The binder covers a patch of the ribonuclease P protein component from Rhodospirillales, where a helix and neighbouring strands present nonpolar side chains among lysines and arginines. All structures and binding changes here come from a computational model; none has been observed in an experiment.

Target sequence: MASPLARLKRRSEFLRVAKTHQKWVASGLVLQVRRYGRSERAATGGAVLRVGFTVSKKVGNAVERNRVRRRLRVAAQTVIGVHGAPGRDFVVIGRKNALKRSFAALLKDMETALKKLDAWCENQDASSSRPDIRDAENKNSNEPSQKIHVKGEGHGGKERDAV

Starting binder sequence: DDEFTEEEQEELNRAAQRFWTKFWKELENWEANHGSESAEAFFRARKNKLIKQRAKAKDPIEAFFYDALIDAIDALISIYNMGAKDDDDDDDQ

Backbone model:
């Protein structure tokens, strides 16, 4: 399968993501996220994201782990590739449940994780495809509040790790 | 089934975050005393401790919590030992 998402390849890249506080545990996977620092955003142009995959040994033998890895790559291309916020490295850890979990459920796991980690871009393609500069009122919902999803939703670990 | 309410999942994930904050701080101390090549031993020791706690877990959410931490440490051990990869289309072969 052609792979439009850039991949994490080096141990150090995976470890930097693992050390963040941005993790979400779902039934089929664990999602980890690291936001790029200022110099990284400058060097990458700010619009890049990368995804690394690893699979828990508890999933099964090599054939089973490869199957889970392939399913997660497709799920990430479907979800993170369309809705993933840029300027981030992601790591997806396949869990035992991912072997037999439905593909739709894996997609939902990933969607929920992105939203909980403040890494979901809602309707970004739809918003960016319209010439919003000239029709600010006629986007799909047009609620005047500046937040399109307007809700002081609990921004999860947004408290800058005060603890 | 592993289905918990959204609020239960959020609480579980906050507890996991507190665990990881402590975990990485302990690793820094460990490496200062044993060298950075010793991190795998630290990961395995902490994994074994979690396995013992998992074995004592009596309710499903506690069991899910420990399993999730164990999964993440397994991933760390795998990453620590895998070295760089060129491409992950079929990585790990």
């Amino acid at each position: 399968m052609a792979s439009p998402l850039a991949r994490l390849k080096r141990r150090s890249e995976f470890l930097r993501v693992a050390k963040t506080h941005q993790k979400w545990v779902a039934s089929g996977l664990v999602l980890q996220v690291r936001r790029y620092g200022r110099s990284e955003r400058a060097a990458t142009g700010g619009a890049v994201l990368r995804v690394g995959f690893t699979v828990s040994k508890k999933v099964g033998n090599a054939v089973e782990r490869n199957r889970v890895r392939r399913r997660l790559r497709v799920a990430a291309q479907t979800v993170i590739g369309v809705h993933g916020a840029p300027g981030r490295d992601f790591v997806v850890i396949g869990r035992k449940n991912a072997l037999k979990r439905s593909f739709a459920a894996l997609l939902k796991d990933m969607e929920t994780a992105l939203k909980k980690l403040d890494a979901w871009c809602e309707n970004q393609d739809a918003s960016s495809s319209r010439p919003d500069i000239r029709d600010a009122e006629n986007k799909n919902s047009n609620e005047p509040s500046q937040k399109i999803h307007v809700k002081g939703e609990g921004h999860g670990g947004k408290e800058r790790d005060a603890v | 089934d592993d289905e918990f309410t959204e609020e239960e999942q959020e609480e579980l994930n906050r507890a996991a975050q507190r665990f990881w904050t402590k975990f990485w701080k302990e690793l820094e101390n460990w490496e200062a005393n044993h060298g950075s090549e010793s991190a795998e031993a630290f990961f395995r020791a902490r994994k074994n401790k979690l396995i013992k706690q998992r074995a004592k877990a009596k309710d499903p959410i506690e069991a899910f919590f420990y399993d999730a931490l164990i999964d993440a440490i397994d991933a760390l051990i795998s990453i620590y030992n895998m070295g760089a990869k060129d491409d992950d289309d079929d990585d790990d072969q």

The binder is a 93-residue miniprotein that meets the target mainly through its first and third helices. Each variant is made from, and compared with, the best design so far, called the parent sequence.

Q: What happens when binder Asn13, in the first helix, goes to Asp, and Phe64, in the third, to Leu?

A: Predicted affinity decreases sharply. Asn13 lies against target Trp24 and Val25 and hydrogen-bonds to the Val25 backbone, while Phe64 covers target Val25, Ser27 and Arg95. Neither replacement keeps a lasting contact, the binder moves, and its Glu6 loses a salt bridge to target Lys116. Either mutation could be responsible.

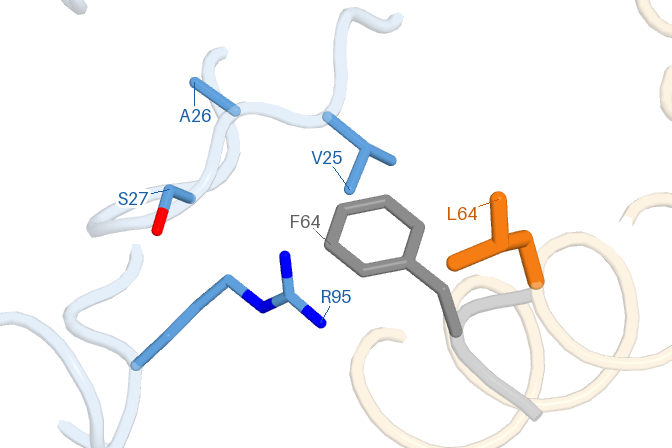
Phe64 to Leu near target Val25, Ala26, Ser27 and Arg95, with the old side chain gray, the new one orange and target residues blue. These views use one predicted model apiece and draw its polar contacts as dashes; the text counts only contacts that most of the models share.

Q: How does Tyr80 to Asp, in the binder's third helix, fare?

A: It ranks lower. The Tyr80 backbone hydrogen-bonds to target Arg11, but Asp only grazes that residue as the binder repositions. An opposite charge near an arginine is apparently no substitute for the tyrosine.

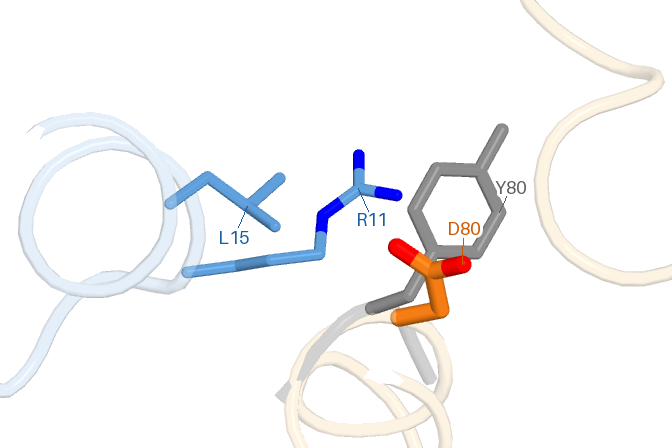
Tyr80 to Asp near target Arg11 and Leu15, with the old binder overlaid on the new pose.

Q: What about binder Phe64 to Tyr?

A: The variant scores level with the parent sequence. The ring still covers target Val25, Ser27 and Arg95, and gains hydrogen bonds to Arg95 and the backbone of Ala26 and Ser27. These may only repay the cost of taking a hydroxyl out of water.

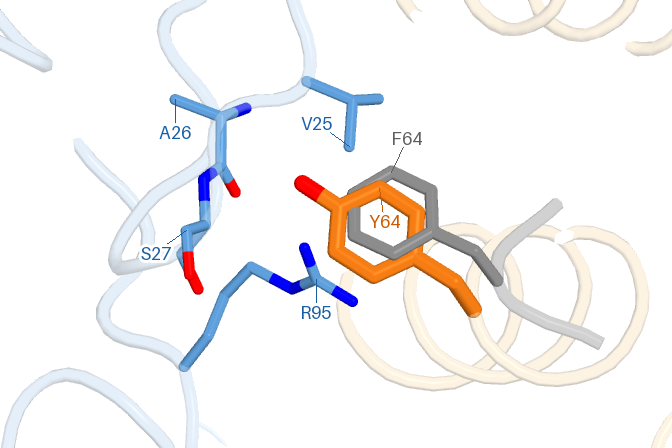
Phe64 to Tyr beside target Val25, Ala26, Ser27 and Arg95.

Q: Does Lys85 to Met, in the binder's tail, matter?

A: Predicted affinity holds steady. Neither side chain engages the target consistently, which probably explains the indifference.

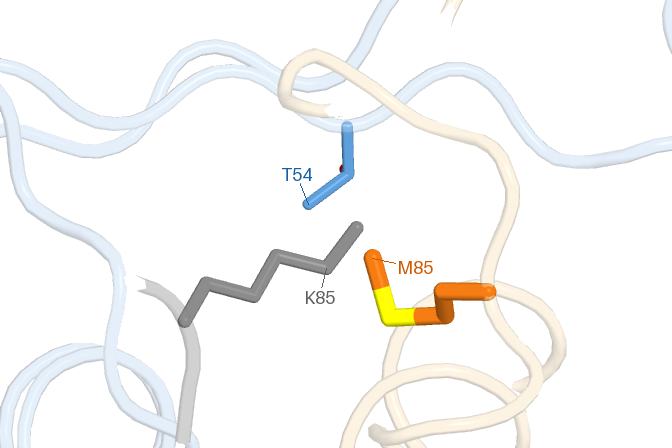
Lys85 to Met with target Thr54, the old binder overlaid on the new pose.

Q: And Ala72 to Ile, in the binder's third helix?

A: Predicted affinity increases, and this becomes the parent sequence. Alanine scarcely reaches target Ile93, whereas isoleucine rests against both Val30 and Ile93. The larger branched side chain likely fills spare room over these nonpolar strand residues.

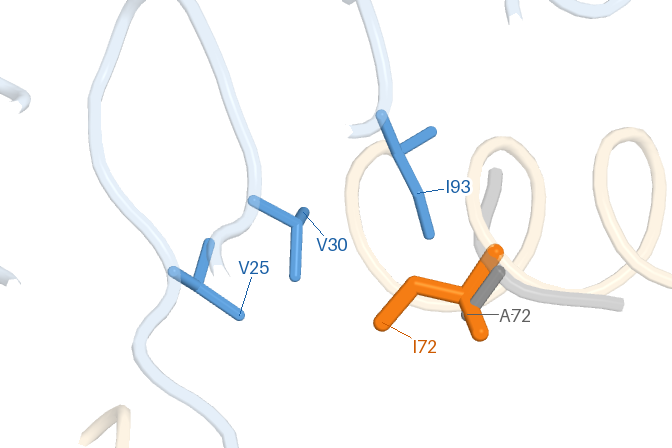
Ala72 to Ile among target Val25, Val30 and Ile93.

Q: What follows from Asp74 to Glu with Ile79 to Leu, on that same helix?

A: The ranking hardly moves. Asp74 sits against target Ser56, while Glu only brushes Ser56 and Lys58. Leu79 keeps target Phe14 and Leu15 but lets go of Arg11. Both mutations preserve the side chain's character, perhaps why the rearrangement is tolerated.

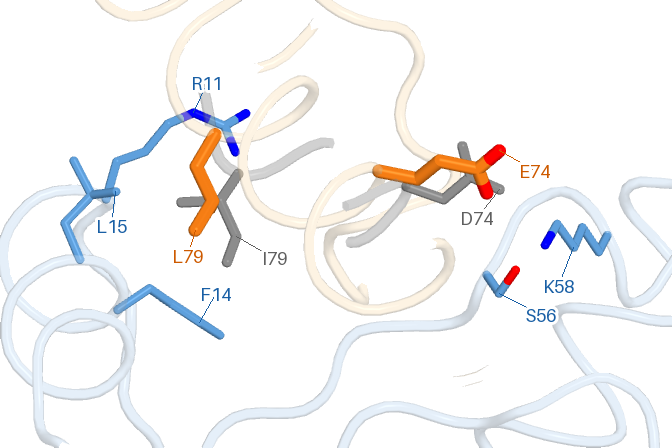
Ile79 to Leu and Asp74 to Glu with target Arg11, Phe14, Leu15, Ser56 and Lys58.

Q: Suppose the binder's first helix takes Trp20 to Met and Trp24 to Phe?

A: This variant scores above the parent sequence and replaces it. Met20 gives up tryptophan's contact with target Lys23, while Phe24 stays against target Ala18 and Lys19. The binder settles differently: its Gln17 gains a hydrogen bond to the backbone of target His21, and its Ile72 leaves target Ile93. Smaller side chains may let the helix seat better, but neither mutation can be credited alone.

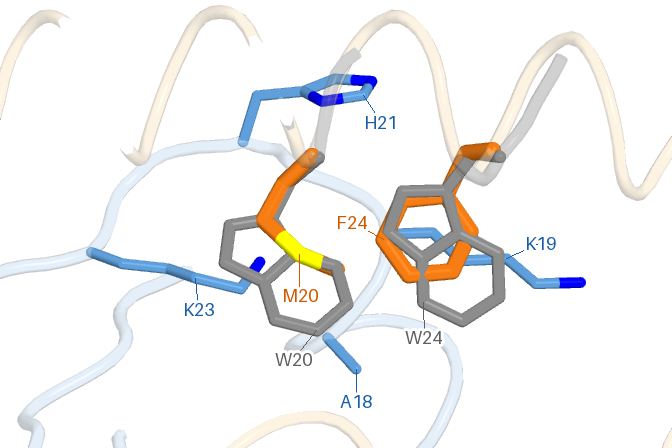
Trp24 to Phe and Trp20 to Met near target Ala18, Lys19, His21 and Lys23.

Q: What do Glu7 to Ala, in the first helix, and Ser78 to Ile, in the third, do together?

A: They leave predicted affinity about where it is. Binder position 7 stays clear of the target either way. Ile78 reaches target Thr54 and Ser56, as serine does not, but these polar neighbours may offer a nonpolar group little reward.

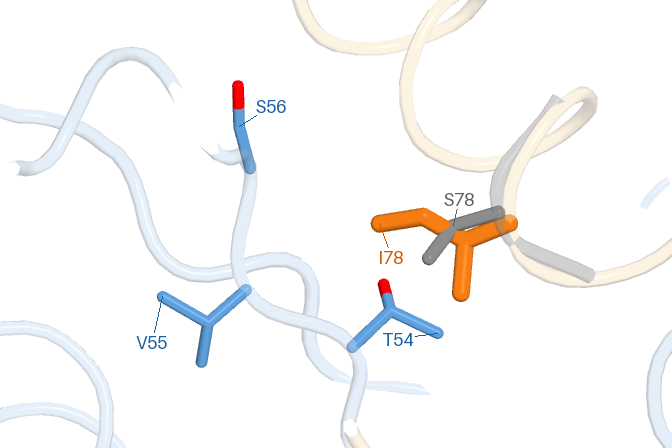
Ser78 to Ile beside target Thr54, Val55 and Ser56.

Q: How about Asp2 to Ile, near the binder's N-terminus, with Thr21 to Asn in its first helix?

A: The pair ranks alongside the parent sequence. Ile2 forfeits a salt bridge to target Arg101, while Asn21, like threonine, touches and hydrogen-bonds to target His21. Binder Glu31 gains a salt bridge to target Lys19, so losses and gains may cancel.

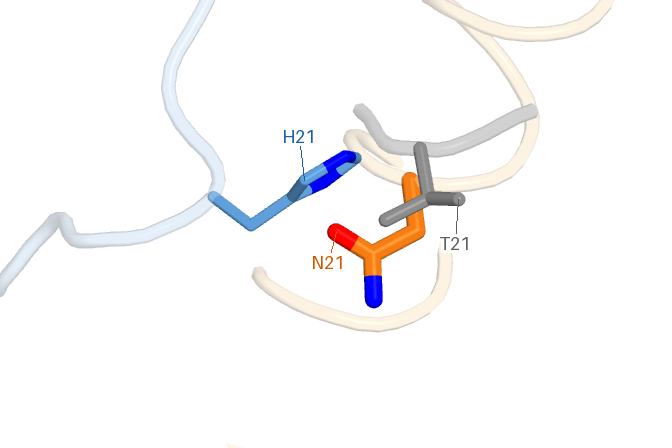
Thr21 to Asn next to target His21.

Q: What comes of Asp1 to His and Lys85 to Pro, near opposite ends of the binder?

A: There is no real change in predicted affinity. His1 drops the salt bridge to target Arg101, and position 85 remains unengaged. An ion pair at a flexible chain end is probably worth little.

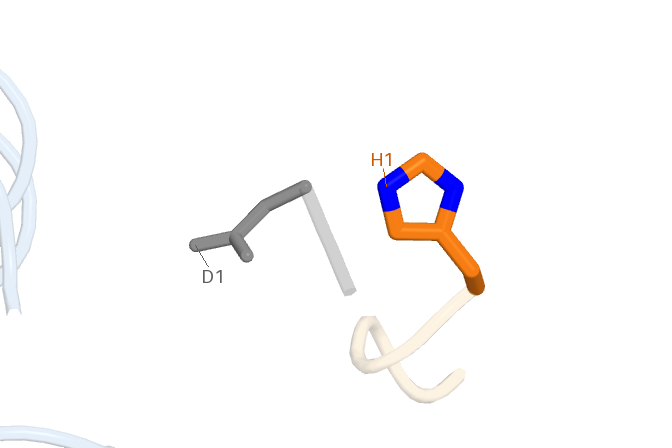
Asp1 to His, with the old binder overlaid on the new pose and no target residue near enough to draw.

Q: What if binder Thr21 goes to Ser?

A: The variant scores much the same. Serine loses both the hydrogen bond and the close contact with target His21, while binder Met20 comes to lie on target Lys23. The link from position 21 therefore looks dispensable.

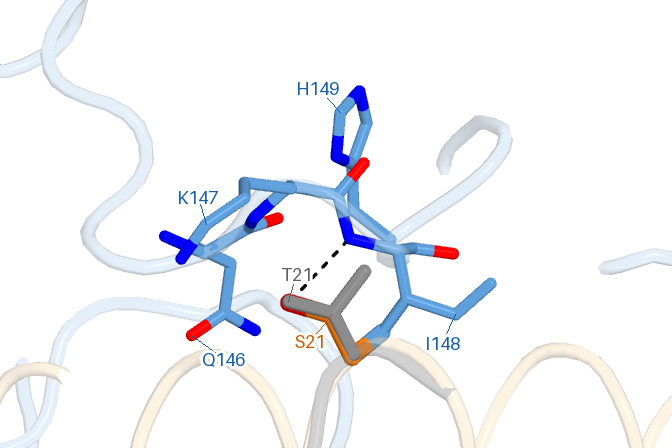
Thr21 to Ser with target Gln146, Lys147, Ile148 and His149, the old binder overlaid on the new pose.

Q: Where do Asn13 to Pro, in the first helix, and Gln93 to Ala, at the binder's C-terminus, land?

A: Far below the parent sequence. Pro13 still meets target Trp24 but loses Val25 and the hydrogen bond to its backbone, and binder Glu10 slips off target Trp24 and Lys116. Position 93 has no regular partner before or after, so proline, which also disrupts helices, is the likelier cause.

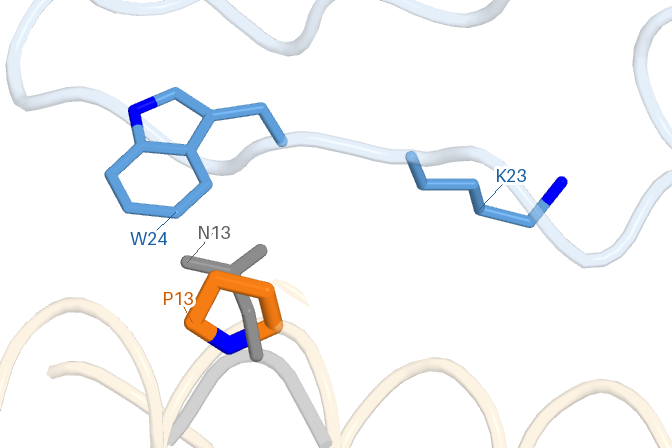
Asn13 to Pro near target Lys23 and Trp24, with the old binder overlaid on the new pose.

Q: What is the effect of Asp1 to Leu with Asp92 to Met, at the binder's two ends?

A: Predicted affinity is essentially unchanged. Leu1 trades the salt bridge to target Arg101 for contact with Ala26 and Ser27, including a backbone hydrogen bond. Met92 skims target Asn66 and Arg69, where aspartate has no firm partner. The ends seem able to wander without consequence.

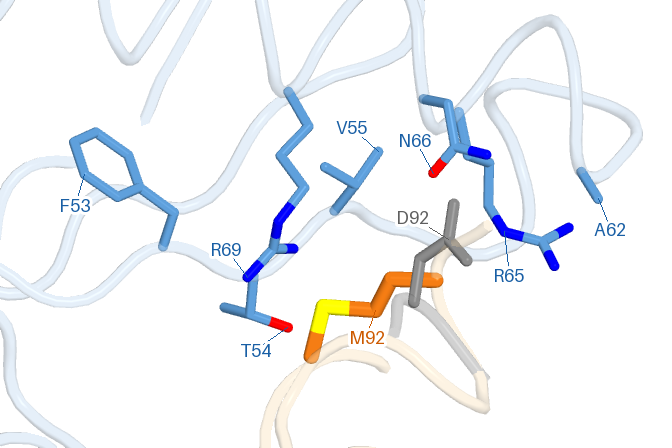
Asp92 to Met near target Phe53, Thr54, Val55, Ala62, Arg65, Asn66 and Arg69.

Q: What does Ser36 to Glu do in the binder's second helix?

A: It makes no difference to the ranking. Neither residue holds on to the target, so the added charge presumably faces solvent.

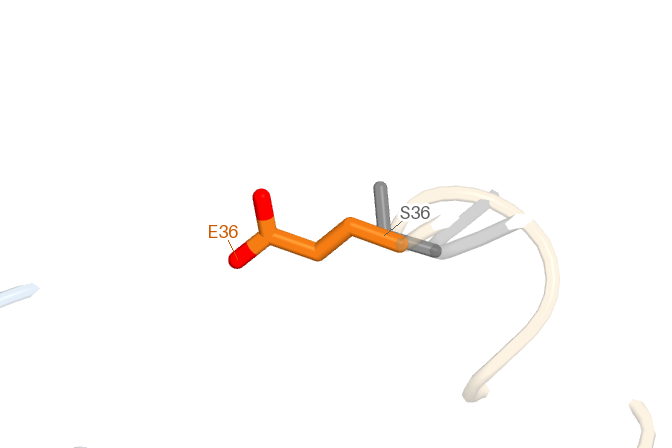
Ser36 to Glu, with no target residue near enough to draw.

Q: And Phe43 to Tyr, in the same helix?

A: This scores on a par with the parent sequence. Phenylalanine makes no lasting target contact, and tyrosine only just reaches target Leu15, probably too lightly to count.

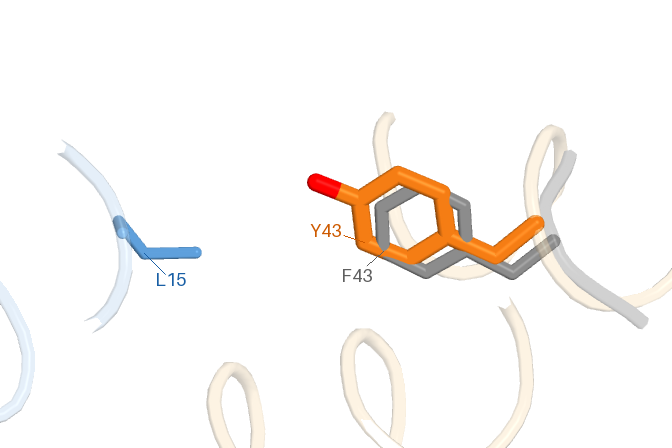
Phe43 to Tyr near target Leu15.

Q: How does the binder's third helix take Phe64 to Trp with Ala68 to Leu?

A: The variant ranks much lower. Trp64 keeps target Val25 and Arg95 but loses Ser27, and Leu68 touches Val25 as alanine does. The binder is displaced, with its Glu6 and Glu10 losing contacts to target Lys116. Extra bulk around Val25 may wedge the surfaces apart, though the mutations' shares are unknown.

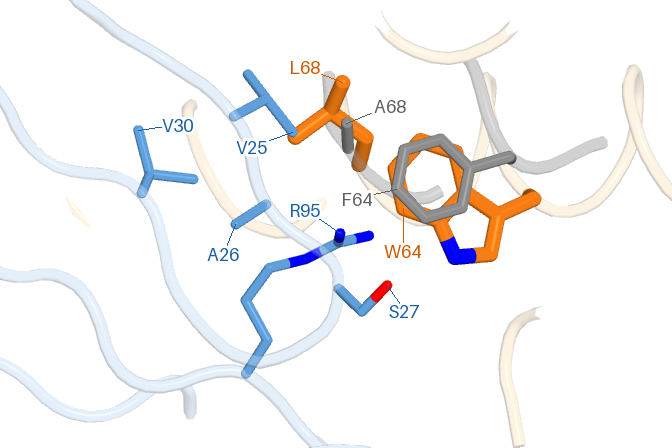
Phe64 to Trp and Ala68 to Leu with target Val25, Ala26, Ser27, Val30 and Arg95.

Q: What does binder Ser78 to Ile do by itself?

A: Predicted affinity stays put. Isoleucine makes glancing contact with target Thr54, Val55 and Ser56, which serine does not hold. As in the earlier pairing, nonpolar bulk at this edge seems to add little.

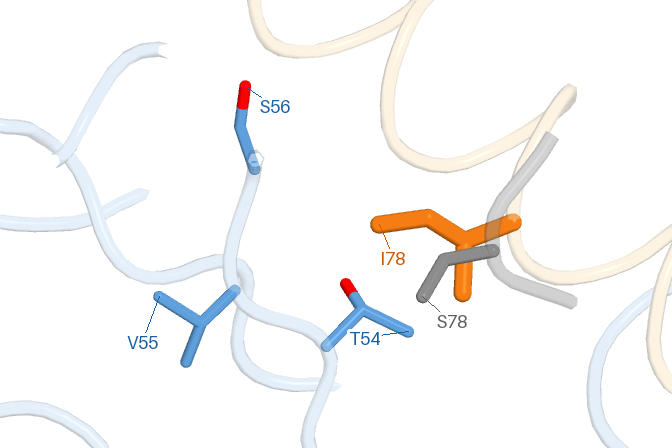
Ser78 to Ile alongside target Thr54, Val55 and Ser56.

Q: What about binder Thr21 to Ile with Asp74 to Thr?

A: The combination ties with the parent sequence. Ile21 leans on target His21 without a hydrogen bond. Thr74 keeps aspartate's faint contact with target Ser56 but not Lys58. Both positions appear permissive.

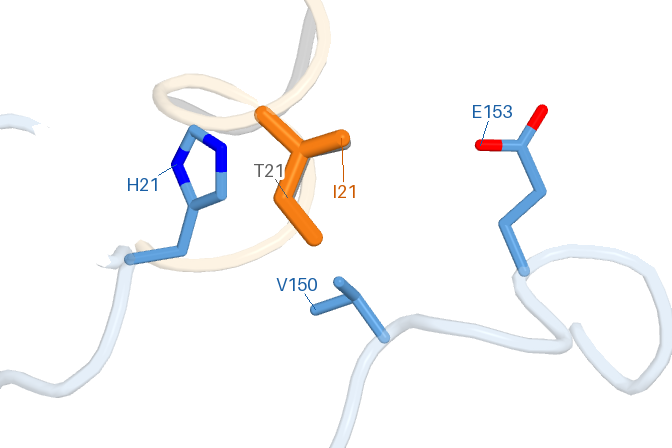
Thr21 to Ile with target His21, Val150 and Glu153, the old binder overlaid on the new pose.

The best design overall carries Ala72 to Ile, Trp20 to Met and Trp24 to Phe. It ranks far higher than the start, and its interface is predicted with confidence.

Final binder sequence: DDEFTEEEQEELNRAAQRFMTKFFKELENWEANHGSESAEAFFRARKNKLIKQRAKAKDPIEAFFYDALIDIIDALISIYNMGAKDDDDDDDQ

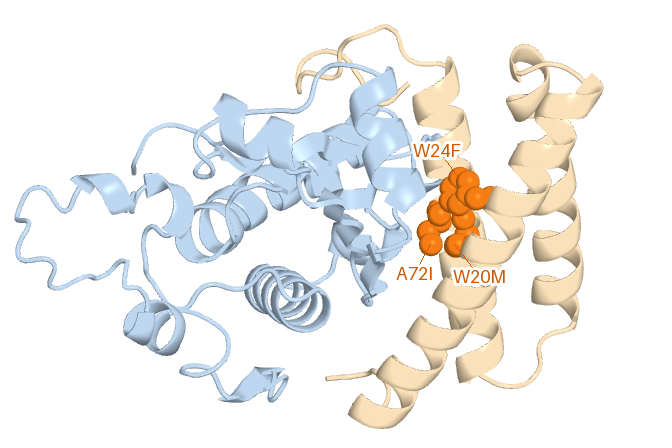
The final complex, with the target pale blue, the binder pale orange and side chains that differ from the start as orange spheres.

So what does this target want? The predictions favor a snug fit around target Val25: a hydrogen-bonding Asn at binder position 13, Phe or Tyr at 64, and a small residue at 68. They favor a branched nonpolar side chain at 72, against target Val30, and Met20 with Phe24 over the tryptophans. At the target's Phe14 and Leu15, they support Ile or Leu at binder position 79 and Tyr at 80. Binder Glu6 and Glu10 pair with target Lys116, and binder Asp71 with target Lys58 and Arg95, although these acids are never mutated.

The predictions argue against Asp at binder position 80 and, from paired mutations only, against Asp or Pro at 13, Leu or Trp at 64, and Leu at 68. Changes at the binder's ends, in its second helix, or at positions 21, 74 and 78 do little for predicted affinity.